# Design review: a nanobody against a DUF4440 domain-containing protein

The nanobody covers a mixed surface on its target, a DUF4440 domain-containing protein from Enterobacteriaceae. A helix and neighbouring strands present a largely hydrophobic patch, while the surrounding loops offer polar side chains, backbone groups and an arginine. All structures and binding effects described here are computed, and none has been measured.

Target sequence: MSAYFDEVIDAHVVIENWLGRKEGSAAALMARFTHDFTLLTTGGICLDQPKVSDFFQQAGGSRAGLKIAIDSLTELARWHDGAAVLYRETQTLPGQAPTVRWSTVVFRLEGERILWRHLQETWQG

Starting nanobody (VHH): QVQLQESGGGLVQAGGSLRLSCAASGSISRGGTMTWYRQAPGKQREWVATMYSSDNINYASSVEGRFTLSRDNAKNTVYLQMNSLKPEDTAVYYCNLIQDWMFYWGQGTQVTVSS

Computed backbone of the complex, before any changes:
Amino acid sequence: MSAYFDEVIDAHVVIENWLGRKEGSAAALMARFTHDFTLLTTGGICLDQPKVSDFFQQAGGSRAGLKIAIDSLTELARWHDGAAVLYRETQTLPGQAPTVRWSTVVFRLEGERILWRHLQETWQG
Amino acid sequence: QVQLQESGGGLVQAGGSLRLSCAASGSISRGGTMTWYRQAPGKQREWVATMYSSDNINYASSVEGRFTLSRDNAKNTVYLQMNSLKPEDTAVYYCNLIQDWMFYWGQGTQVTVSS
């Protein structure tokens, strides 16, 4: 429905393919992020765009059989060139109980491109 | 941040056993992935075994049936039990943890299997 919701879903399809099947590339993933992207992880670690790039460069195929499901998409705010979206992410690996996190993403709109500006993740309690 | 420390390497005769340990300085999250790699002199680093969770463990074909990966969550430690060792198992063994969008590496421990 929202192009921002579509980007959340589409990015996670690409991530699932890269991490789970080594399909795609780290470069294609990083093209979705702003140069000043920041991430606060479930462990409370703050990462910048180069560190996220390093992760994706190493991560291809590292989670064989990974499935990612996105639900509970909520637009928290929208402005001229961006939005904040809340969503829930369930990750499943074969033979493992699912892990669930909530995320808030801040997007920047550049022309028609929706780019990830900031992401904060929290484990579901 | 997490730091990894390998131990348990050494010299052993062919057919012998060793148990390697990889102790983490912090909590290993339930989404964390633990992997052992090894690197023999002049060779590329080779995947040995991966623990995605306590119940999802994959082994390289060259070690399957001989090596067993296990975890002690109370000690934040992963073990690699190596049985029926062969001279071709001689390598520096490294443990790796993936969590929090980060790769963490230990310093490596030498395993030498004499004929």
């Amino acid at each position: 429905m929202s192009a921002y919701f579509d980007e959340v879903i589409d990015a996670h399809v690409v991530i699932e393919n890269w991490l789970g099947r080594k399909e795609g590339s780290a470069a294609a993933l990083m093209a979705r992020f702003t140069h000043d992207f920041t991430l606060l992880t479930t462990g409370g670690i703050c990462l910048d765009q180069p560190k996220v790039s390093d992760f994706f460069q190493q991560a291809g195929g590292s989670r064989a059989g990974l499935k990612i499901a996105i639900d509970s998409l909520t637009e928290l705010a929208r402005w001229h060139d961006g939005a904040a979206v809340l969503y829930r992410e369930t990750q499943t690996l074969p033979g493992q109980a699912p892990t669930v996190r909530w995320s808030t993403v801040v997007f920047r709109l550049e022309g028609e491109r929706i780019l990830w500006r900031h992401l904060q993740e929290t484990w579901q309690g | 941040q997490v730091q990894l420390q390998e131990s348990g390497g050494g010299l052993v005769q062919a057919g012998g056993s060793l148990r390697l340990s990889c102790a983490a300085s912090g909590s290993i999250s339930r989404g964390g992935t633990m992997t052992w790699y090894r690197q023999a002199p002049g060779k590329q680093r080779e995947w040995v075994a991966t623990m995605y969770s306590s119940d999802n463990i994959n082994y390289a074909s060259s070690v399957e049936g001989r090596f067993t990966l296990s975890r002690d969550n109370a000690k934040n430690t992963v073990y690699l039990q190596m049985n029926s060792l062969k001279p071709e198992d001689t390598a520096v063994y490294y443990c790796n943890l993936i969590q929090d969008w980060m790769f963490y590496w230990g310093q490596g421990t030498q395993v030498t299997v004499s004929s």

Numbering is sequential along each chain and follows no antibody scheme. In the starting model, the binder's CDR3 lies against the helix and strands, CDR1 reaches target Arg63 and Thr99, and CDR2 meets the loop around target Leu93.

## 1. Asp100 and Phe103

The variant has isoleucine in place of Asp100 and leucine in place of Phe103, both in CDR3. Asp100 hydrogen-bonds to target Thr41, Thr42 and the Gly43 backbone, while Phe103 rests on target Phe55, Gln58 and Ala59.

The pair is predicted to impair binding severely and is dropped. The variant cannot be placed reliably on the target. Losing either the hydrogen bonds or the aromatic ring could be responsible.

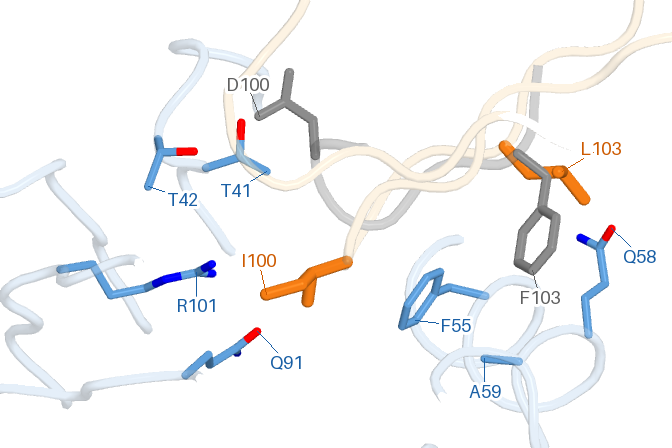
Isoleucine in place of Asp100 and leucine in place of Phe103, laid onto the earlier pose, with old side chains gray, new ones orange and target residues, including Thr41, Thr42 and Phe55, blue. Here and below, any dashes link polar atoms that lie close in one sampled model; only those that persist from model to model count as bonds in the text.

## 2. Ser53

CDR2 takes glycine in place of Ser53, which only grazes target Gln96.

Predicted affinity improves over the starting design, and Gly53 is carried forward. It makes no lasting contact itself. Binder Asn56 gains packing against target Gln96, while hydrogen bonds from Gly31 to target Arg63 and from Asp100 to target Thr42 disappear. These contacts do not explain the gain, though glycine may let the loop settle more comfortably.

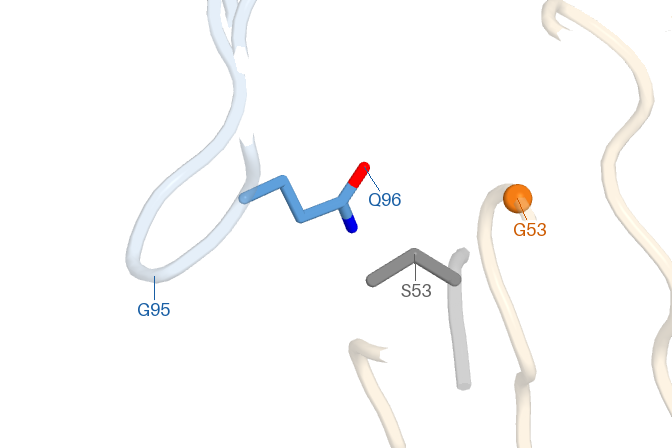
Glycine in place of Ser53, near target Gly95 and Gln96.

## 3. Ile57

This variant puts proline in place of Ile57, a CDR2 residue with no consistent target contact.

Modelled binding is on par with that of the best design so far, and the variant is set aside. Proline also stays clear of the target. Neighbouring Asn56 loses its contacts with target Pro94 and Gln96, suggesting that they contribute little.

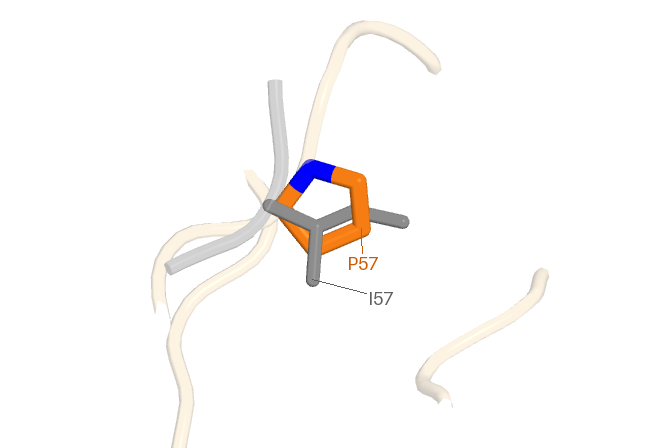
Proline in place of Ile57, with no target residue close enough to draw.

## 4. Arg30 and Phe103

The replacements are leucine in place of Arg30 in CDR1 and histidine in place of Phe103. Arg30 now lies against target Trp123 and hydrogen-bonds to the Gln124 backbone, while Phe103 covers the target helix.

Together they are expected to weaken binding greatly, and neither is kept. No dependable pose emerges. Histidine is aromatic but more polar than phenylalanine and may suit target Phe55 and Ala59 poorly, although the loss of Arg30 could contribute.

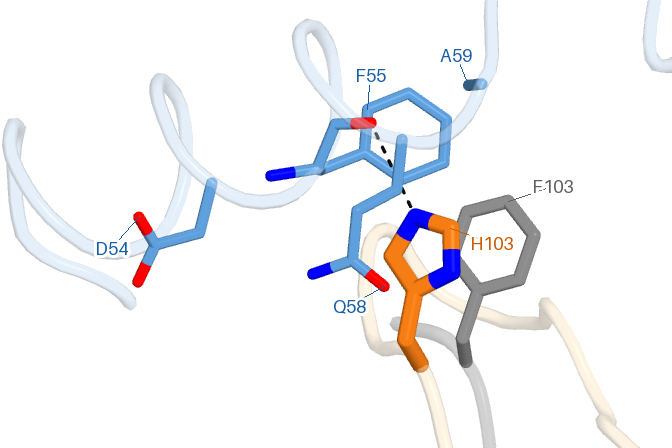
Histidine in place of Phe103, beside target Asp54, Phe55, Gln58 and Ala59.

## 5. Arg30 and Thr33

CDR1 receives lysine in place of Arg30 and leucine in place of Thr33. Arg30 contacts target Trp123 and Gln124, and Thr33 only brushes target Arg63 at this stage.

Computed affinity holds at about the same level, so the best design so far stands. Lys30 still meets Trp123 but lacks the backbone hydrogen bond, and Leu33 leans on Arg63. The hydrogen bonds lost in variant 2 return, so small gains and losses may cancel.

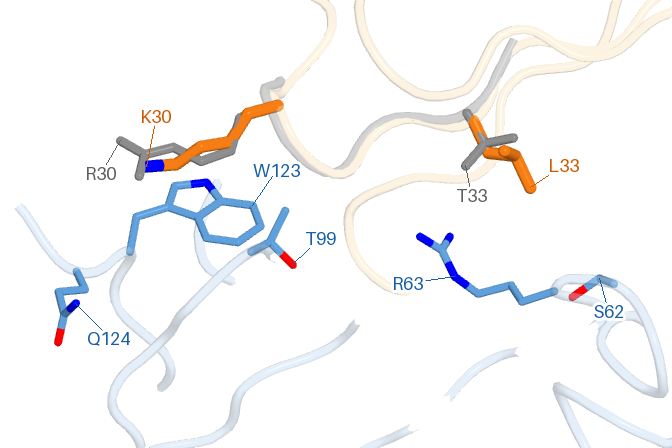
Lysine in place of Arg30 and leucine in place of Thr33, with target Arg63, Trp123 and Gln124.

## 6. Asn56 and Phe103

Here the binder has aspartate in place of Asn56 and serine in place of Phe103. Asn56 in CDR2 hydrogen-bonds to the backbone of target Pro94 and Gly95 and touches Gln96. Phe103 sits on the target helix.

Predicted binding is far worse than that of the best design so far, and the pair is rejected. The model finds no convincing placement. Small, polar serine plausibly leaves the helix uncovered, but its effect cannot be separated from that of the added charge.

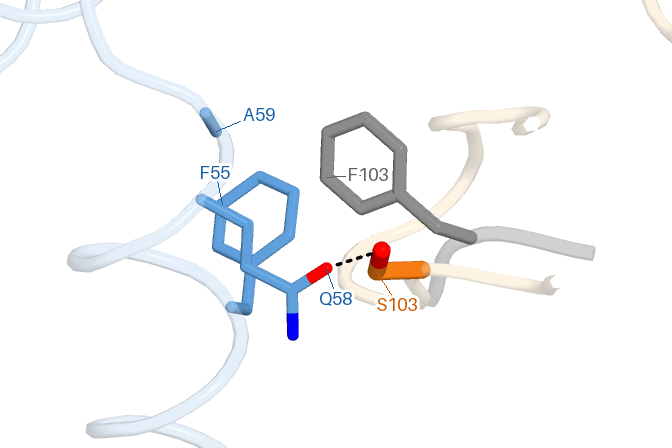
Serine in place of Phe103, with target Phe55, Gln58 and Ala59.

## 7. Tyr52 and Ile98

The variant combines valine in place of Tyr52 in CDR2 with tyrosine in place of Ile98 in CDR3. Tyr52 hydrogen-bonds to target Arg63 and lies against it, Leu93 and Gln96. Ile98 lightly touches target Phe55 and Ser62.

The combination is predicted to impair binding and is not kept. Val52 reaches only Gln96, while Tyr98 meets Phe55 and Arg63. The new packing may fail to make up for the reach and hydrogen bond lost at position 52.

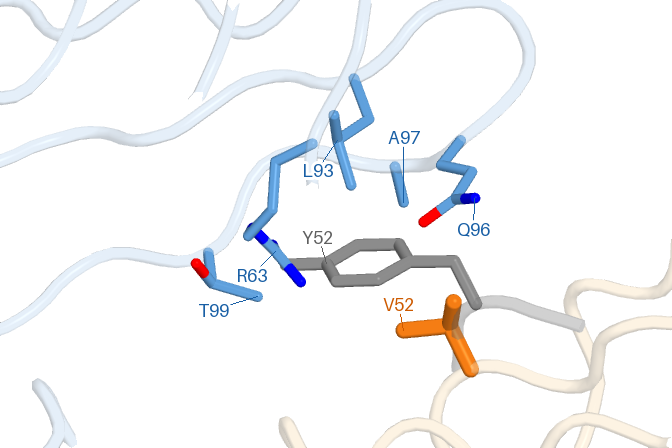
Valine in place of Tyr52, near target Arg63, Leu93 and Gln96.

## 8. Thr33 and Ile98

This variant has tyrosine in place of Thr33 and valine in place of Ile98. Both original residues make marginal contacts, Thr33 with target Arg63 and Ile98 with target Phe55 and Ser62.

Affinity is predicted to stay about the same, and neither replacement is adopted. Tyr33 hydrogen-bonds to Ser62 and rests on Arg63, while Val98 just reaches Phe55. Elsewhere, the binder gains hydrogen bonds to target Ser62 and Thr42 but loses packing on target Gln96 and Leu119, apparently an even trade.

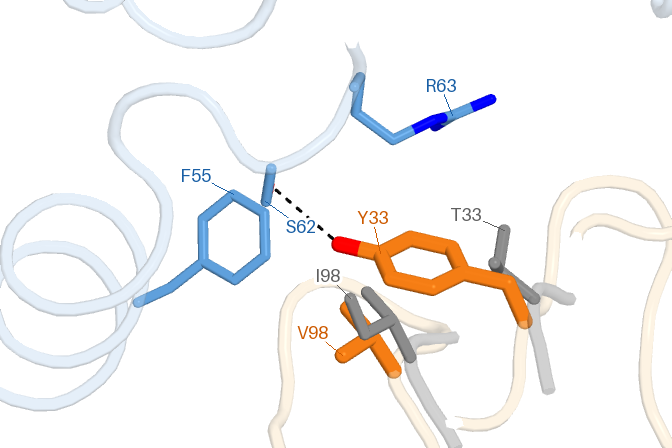
Tyrosine in place of Thr33 and valine in place of Ile98, with target Phe55, Ser62 and Arg63.

## 9. Trp101

CDR3 takes isoleucine in place of Trp101. The tryptophan sits among target Leu39, Leu47, Val52, Phe55, Phe56 and Leu119 and hydrogen-bonds to target Glu121.

Expected binding falls far below that of the best design so far, so Trp101 stays. No reliable complex is obtained. Hydrophobicity alone seems insufficient, since isoleucine can neither fill the space of an indole ring nor donate its hydrogen bond.

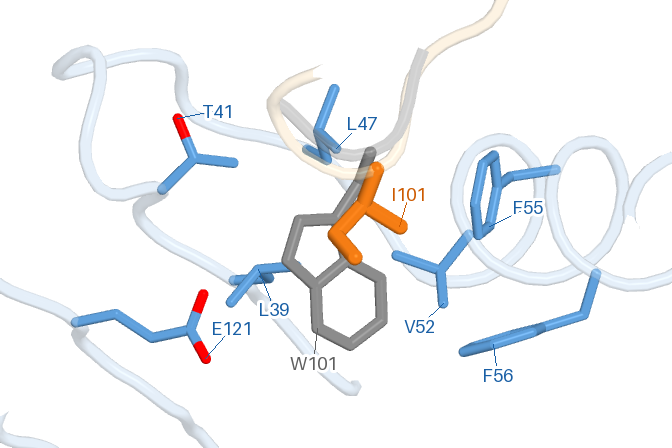
Isoleucine in place of Trp101, among target Leu39, Leu47, Val52, Phe55, Phe56 and Glu121.

## 10. Gly31 and Met102

The replacements are tyrosine in place of Gly31 in CDR1 and isoleucine in place of Met102 in CDR3. Gly31 skims target Arg63 and Trp123, and Met102 rests on target Leu47.

The pair is predicted to improve binding, and both are carried forward. Tyr31 lies against target Thr99 and Trp123, while binder Arg30 lets go of Trp123 and Gln124. Ile102 keeps the Leu47 contact. The added aromatic surface, the less flexible side chain at 102, or both may account for the gain.

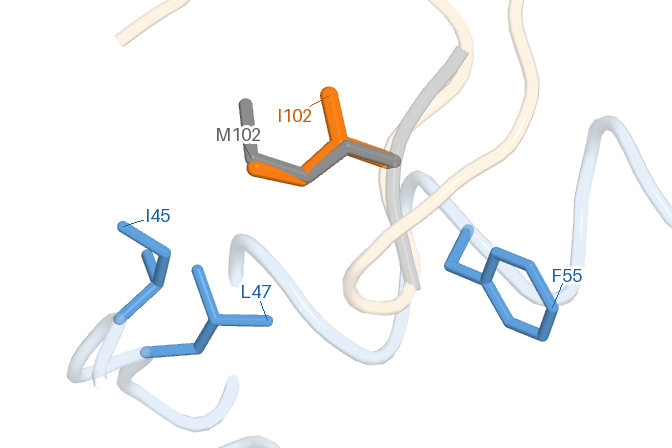
Isoleucine in place of Met102, beside target Ile45, Leu47 and Phe55.

## 11. Thr33 and Ile102

Two side chains each lose one carbon, with serine in place of Thr33 and valine in place of Ile102. Thr33 now hydrogen-bonds to target Arg63, and Ile102 contacts target Leu47.

Predicted affinity drops sharply against the best design so far, and the variant is discarded. Ser33 has no stable contact, whereas Val102 still meets Leu47. The lost hydrogen bond may matter, but the contacts do not explain so large a drop.

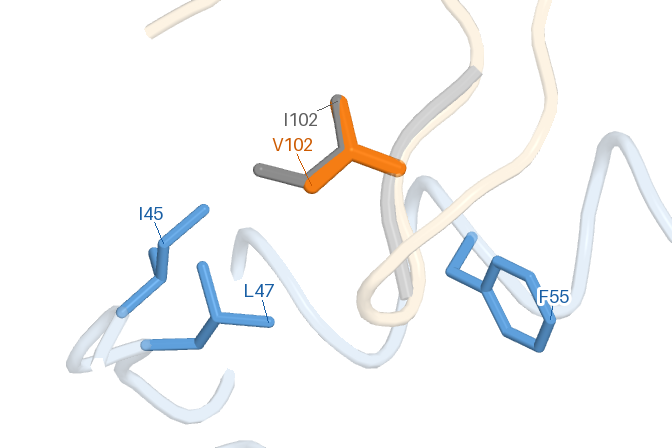
Valine in place of Ile102, with target Ile45, Leu47 and Phe55.

## 12. Tyr31 and Asp100

This variant puts leucine in place of both Tyr31 and Asp100. Tyr31 touches target Thr99 and Trp123. Asp100 hydrogen-bonds to target Thr41 and the Gly43 backbone and lies against Ile45.

Modelled binding is much worse than that of the best design so far, and both replacements are dropped. The binder's position on the target is uncertain. As in variant 1, a hydrocarbon side chain at 100 may leave polar partners unsatisfied, though neither variant isolates that effect.

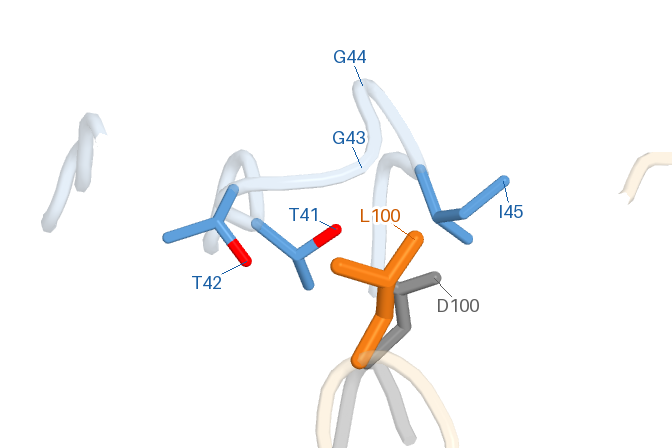
Leucine in place of Asp100, laid onto the earlier pose beside target Thr41 through Ile45.

## 13. Asn56

CDR2 receives tyrosine in place of Asn56, which now rests on target Gln96.

The replacement is expected to make no real difference to binding and is not kept. Tyr56 covers target Gly95 as well as Gln96. Together with variant 3, this suggests that contacts from position 56 count for little.

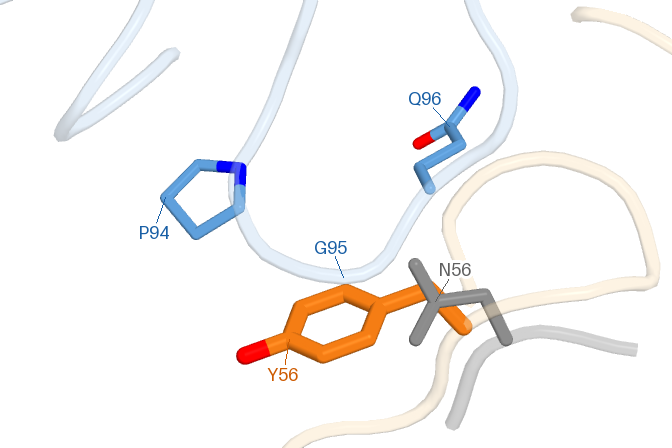
Tyrosine in place of Asn56, near target Pro94, Gly95 and Gln96.

## 14. Tyr31 and Ile102

The binder has phenylalanine in place of Tyr31, which contacts target Thr99 and Trp123, and tyrosine in place of Ile102, which contacts target Leu47.

Computed affinity is greatly diminished, leaving the best design so far unchanged. There is no trustworthy pose to inspect. Tyrosine may be too bulky beside Leu47, although the hydroxyl removed at position 31 could also matter.

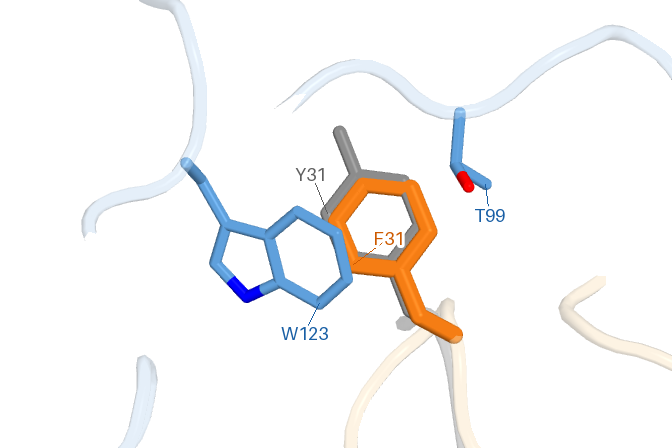
Phenylalanine in place of Tyr31, with target Thr99 and Trp123.

## 15. Trp101 and Phe103

CDR3 takes arginine in place of both Trp101 and Phe103. Trp101 occupies the hydrophobic patch and bonds to target Glu121, while Phe103 covers the adjoining helix.

Binding is predicted to be far weaker than that of the best design so far, and the variant is rejected. It yields no well-defined complex. Burying two positive charges against a mostly nonpolar surface is likely costly, even with Glu121 nearby.

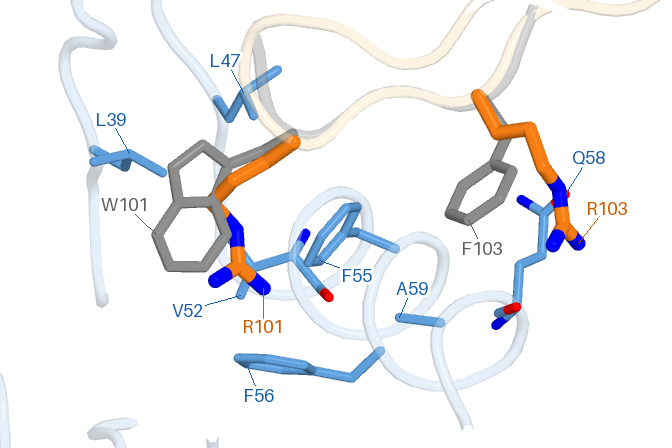
Arginine in place of Trp101 and Phe103, laid onto the earlier pose near target Leu39, Leu47, Phe55, Phe56 and Ala59.

## 16. Tyr31 and Phe103

The variant has glycine in place of Tyr31 and alanine in place of Phe103. The tyrosine meets target Thr99 and Trp123, and the phenylalanine meets target Phe55, Gln58 and Ala59.

These replacements are predicted to impair binding heavily and are dropped. The Gly31 backbone hydrogen-bonds to target Arg63 and Gln96, and Ala103 reaches only Gln58. Binder Tyr52 and Ile98 gain some packing, but Tyr52 loses target Leu93, Asp100 loses target Ile45 and Trp101 loses target Leu47. Because earlier designs accommodate Gly31, the missing ring at 103 is the likelier cause, though it is not tested alone.

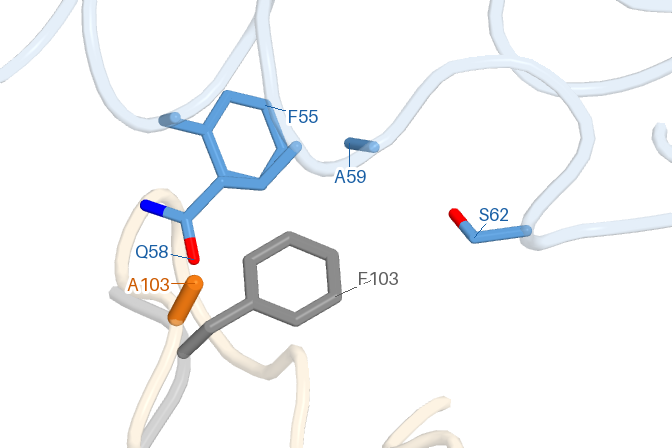
Alanine in place of Phe103, with target Phe55, Gln58, Ala59 and Ser62.

## 17. Tyr52

This variant puts glutamine in place of Tyr52, which currently lies against target Leu93.

Predicted affinity is diminished relative to the best design so far, so tyrosine stays. Gln52 makes only glancing contact with target Leu93 and Gln96. Like valine in variant 7, it probably lacks the broad ring face that suits this loop.

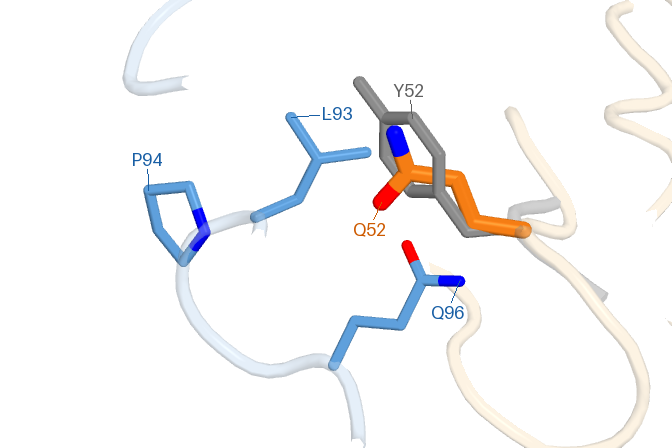
Glutamine in place of Tyr52, beside target Leu93, Pro94 and Gln96.

## 18. Ile57 and Ile98

The replacements are proline in place of Ile57, which has no regular target contact, and glutamate in place of Ile98, which grazes target Phe55.

Modelled binding is better than that of the best design so far, and both are kept. Glu98 lies against Phe55 and forms a salt bridge with target Arg63, while Pro57 remains off the interface. Binder Tyr52 gains packing on Arg63, and binder Asp55 meets target Gln96 and hydrogen-bonds to the Ala97 backbone. Proline alone is neutral in variant 3, which points to the salt bridge, although proline could behave differently in this later design.

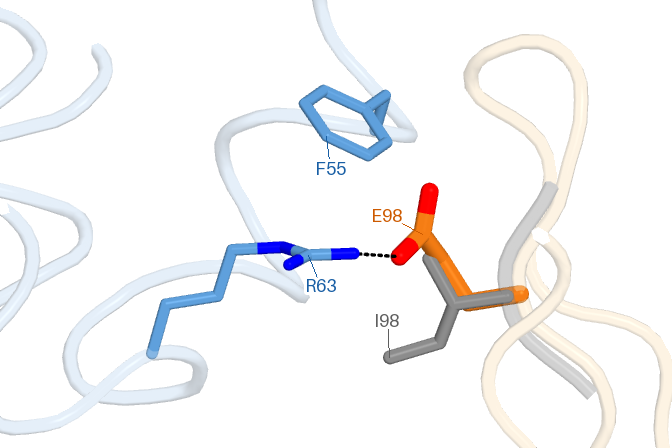
Glutamate in place of Ile98, with target Phe55 and Arg63.

## The resulting design

Variant 18 is the best overall. It differs from the start by Tyr31, Gly53, Pro57, Glu98 and Ile102. Its predicted binding is far better than that of the starting design, and its interface is modelled with confidence.

Final sequence: QVQLQESGGGLVQAGGSLRLSCAASGSISRYGTMTWYRQAPGKQREWVATMYGSDNPNYASSVEGRFTLSRDNAKNTVYLQMNSLKPEDTAVYYCNLEQDWIFYWGQGTQVTVSS

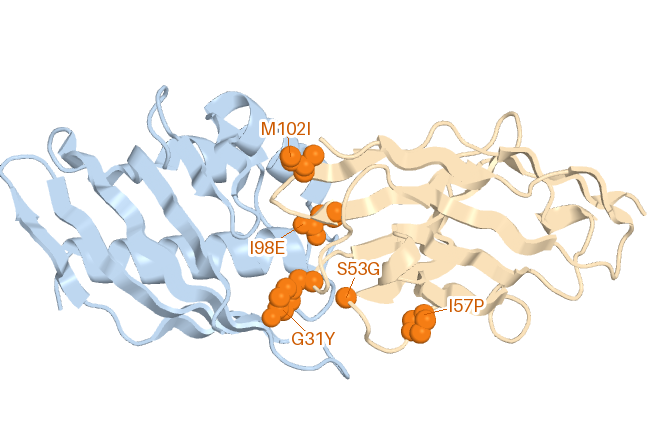
The whole final complex, with the target pale blue, the binder pale orange and side chains that differ from the start as orange spheres.

## What this target wants from a binder

The predictions favor an aromatic CDR3 core, with Trp101 filling the hydrophobic patch and bonding to target Glu121, and Phe103 covering the helix at target Phe55 and Ala59. Beside these, they favor Asp100 for hydrogen bonds to target Thr41 and Gly43, and a medium-sized hydrophobic residue such as Ile102 against target Leu47. Only Trp101 is tested alone, so the other three preferences are inferred from paired replacements.

Around that core, the models favor Tyr31 against target Trp123, Tyr52 against target Leu93, glycine at binder position 53, and an acidic residue at 98 to pair with target Arg63. Binder Thr33 also bonds to that arginine, and larger residues appear tolerable in its place. Binder positions 56 and 57 seem permissive.

The predictions argue against smaller or charged side chains at binder positions 101 and 103, hydrophobic ones at 100, and removing the ring at 52. They also suggest avoiding a bulky ring at 102, or shortening 33 and 102 together.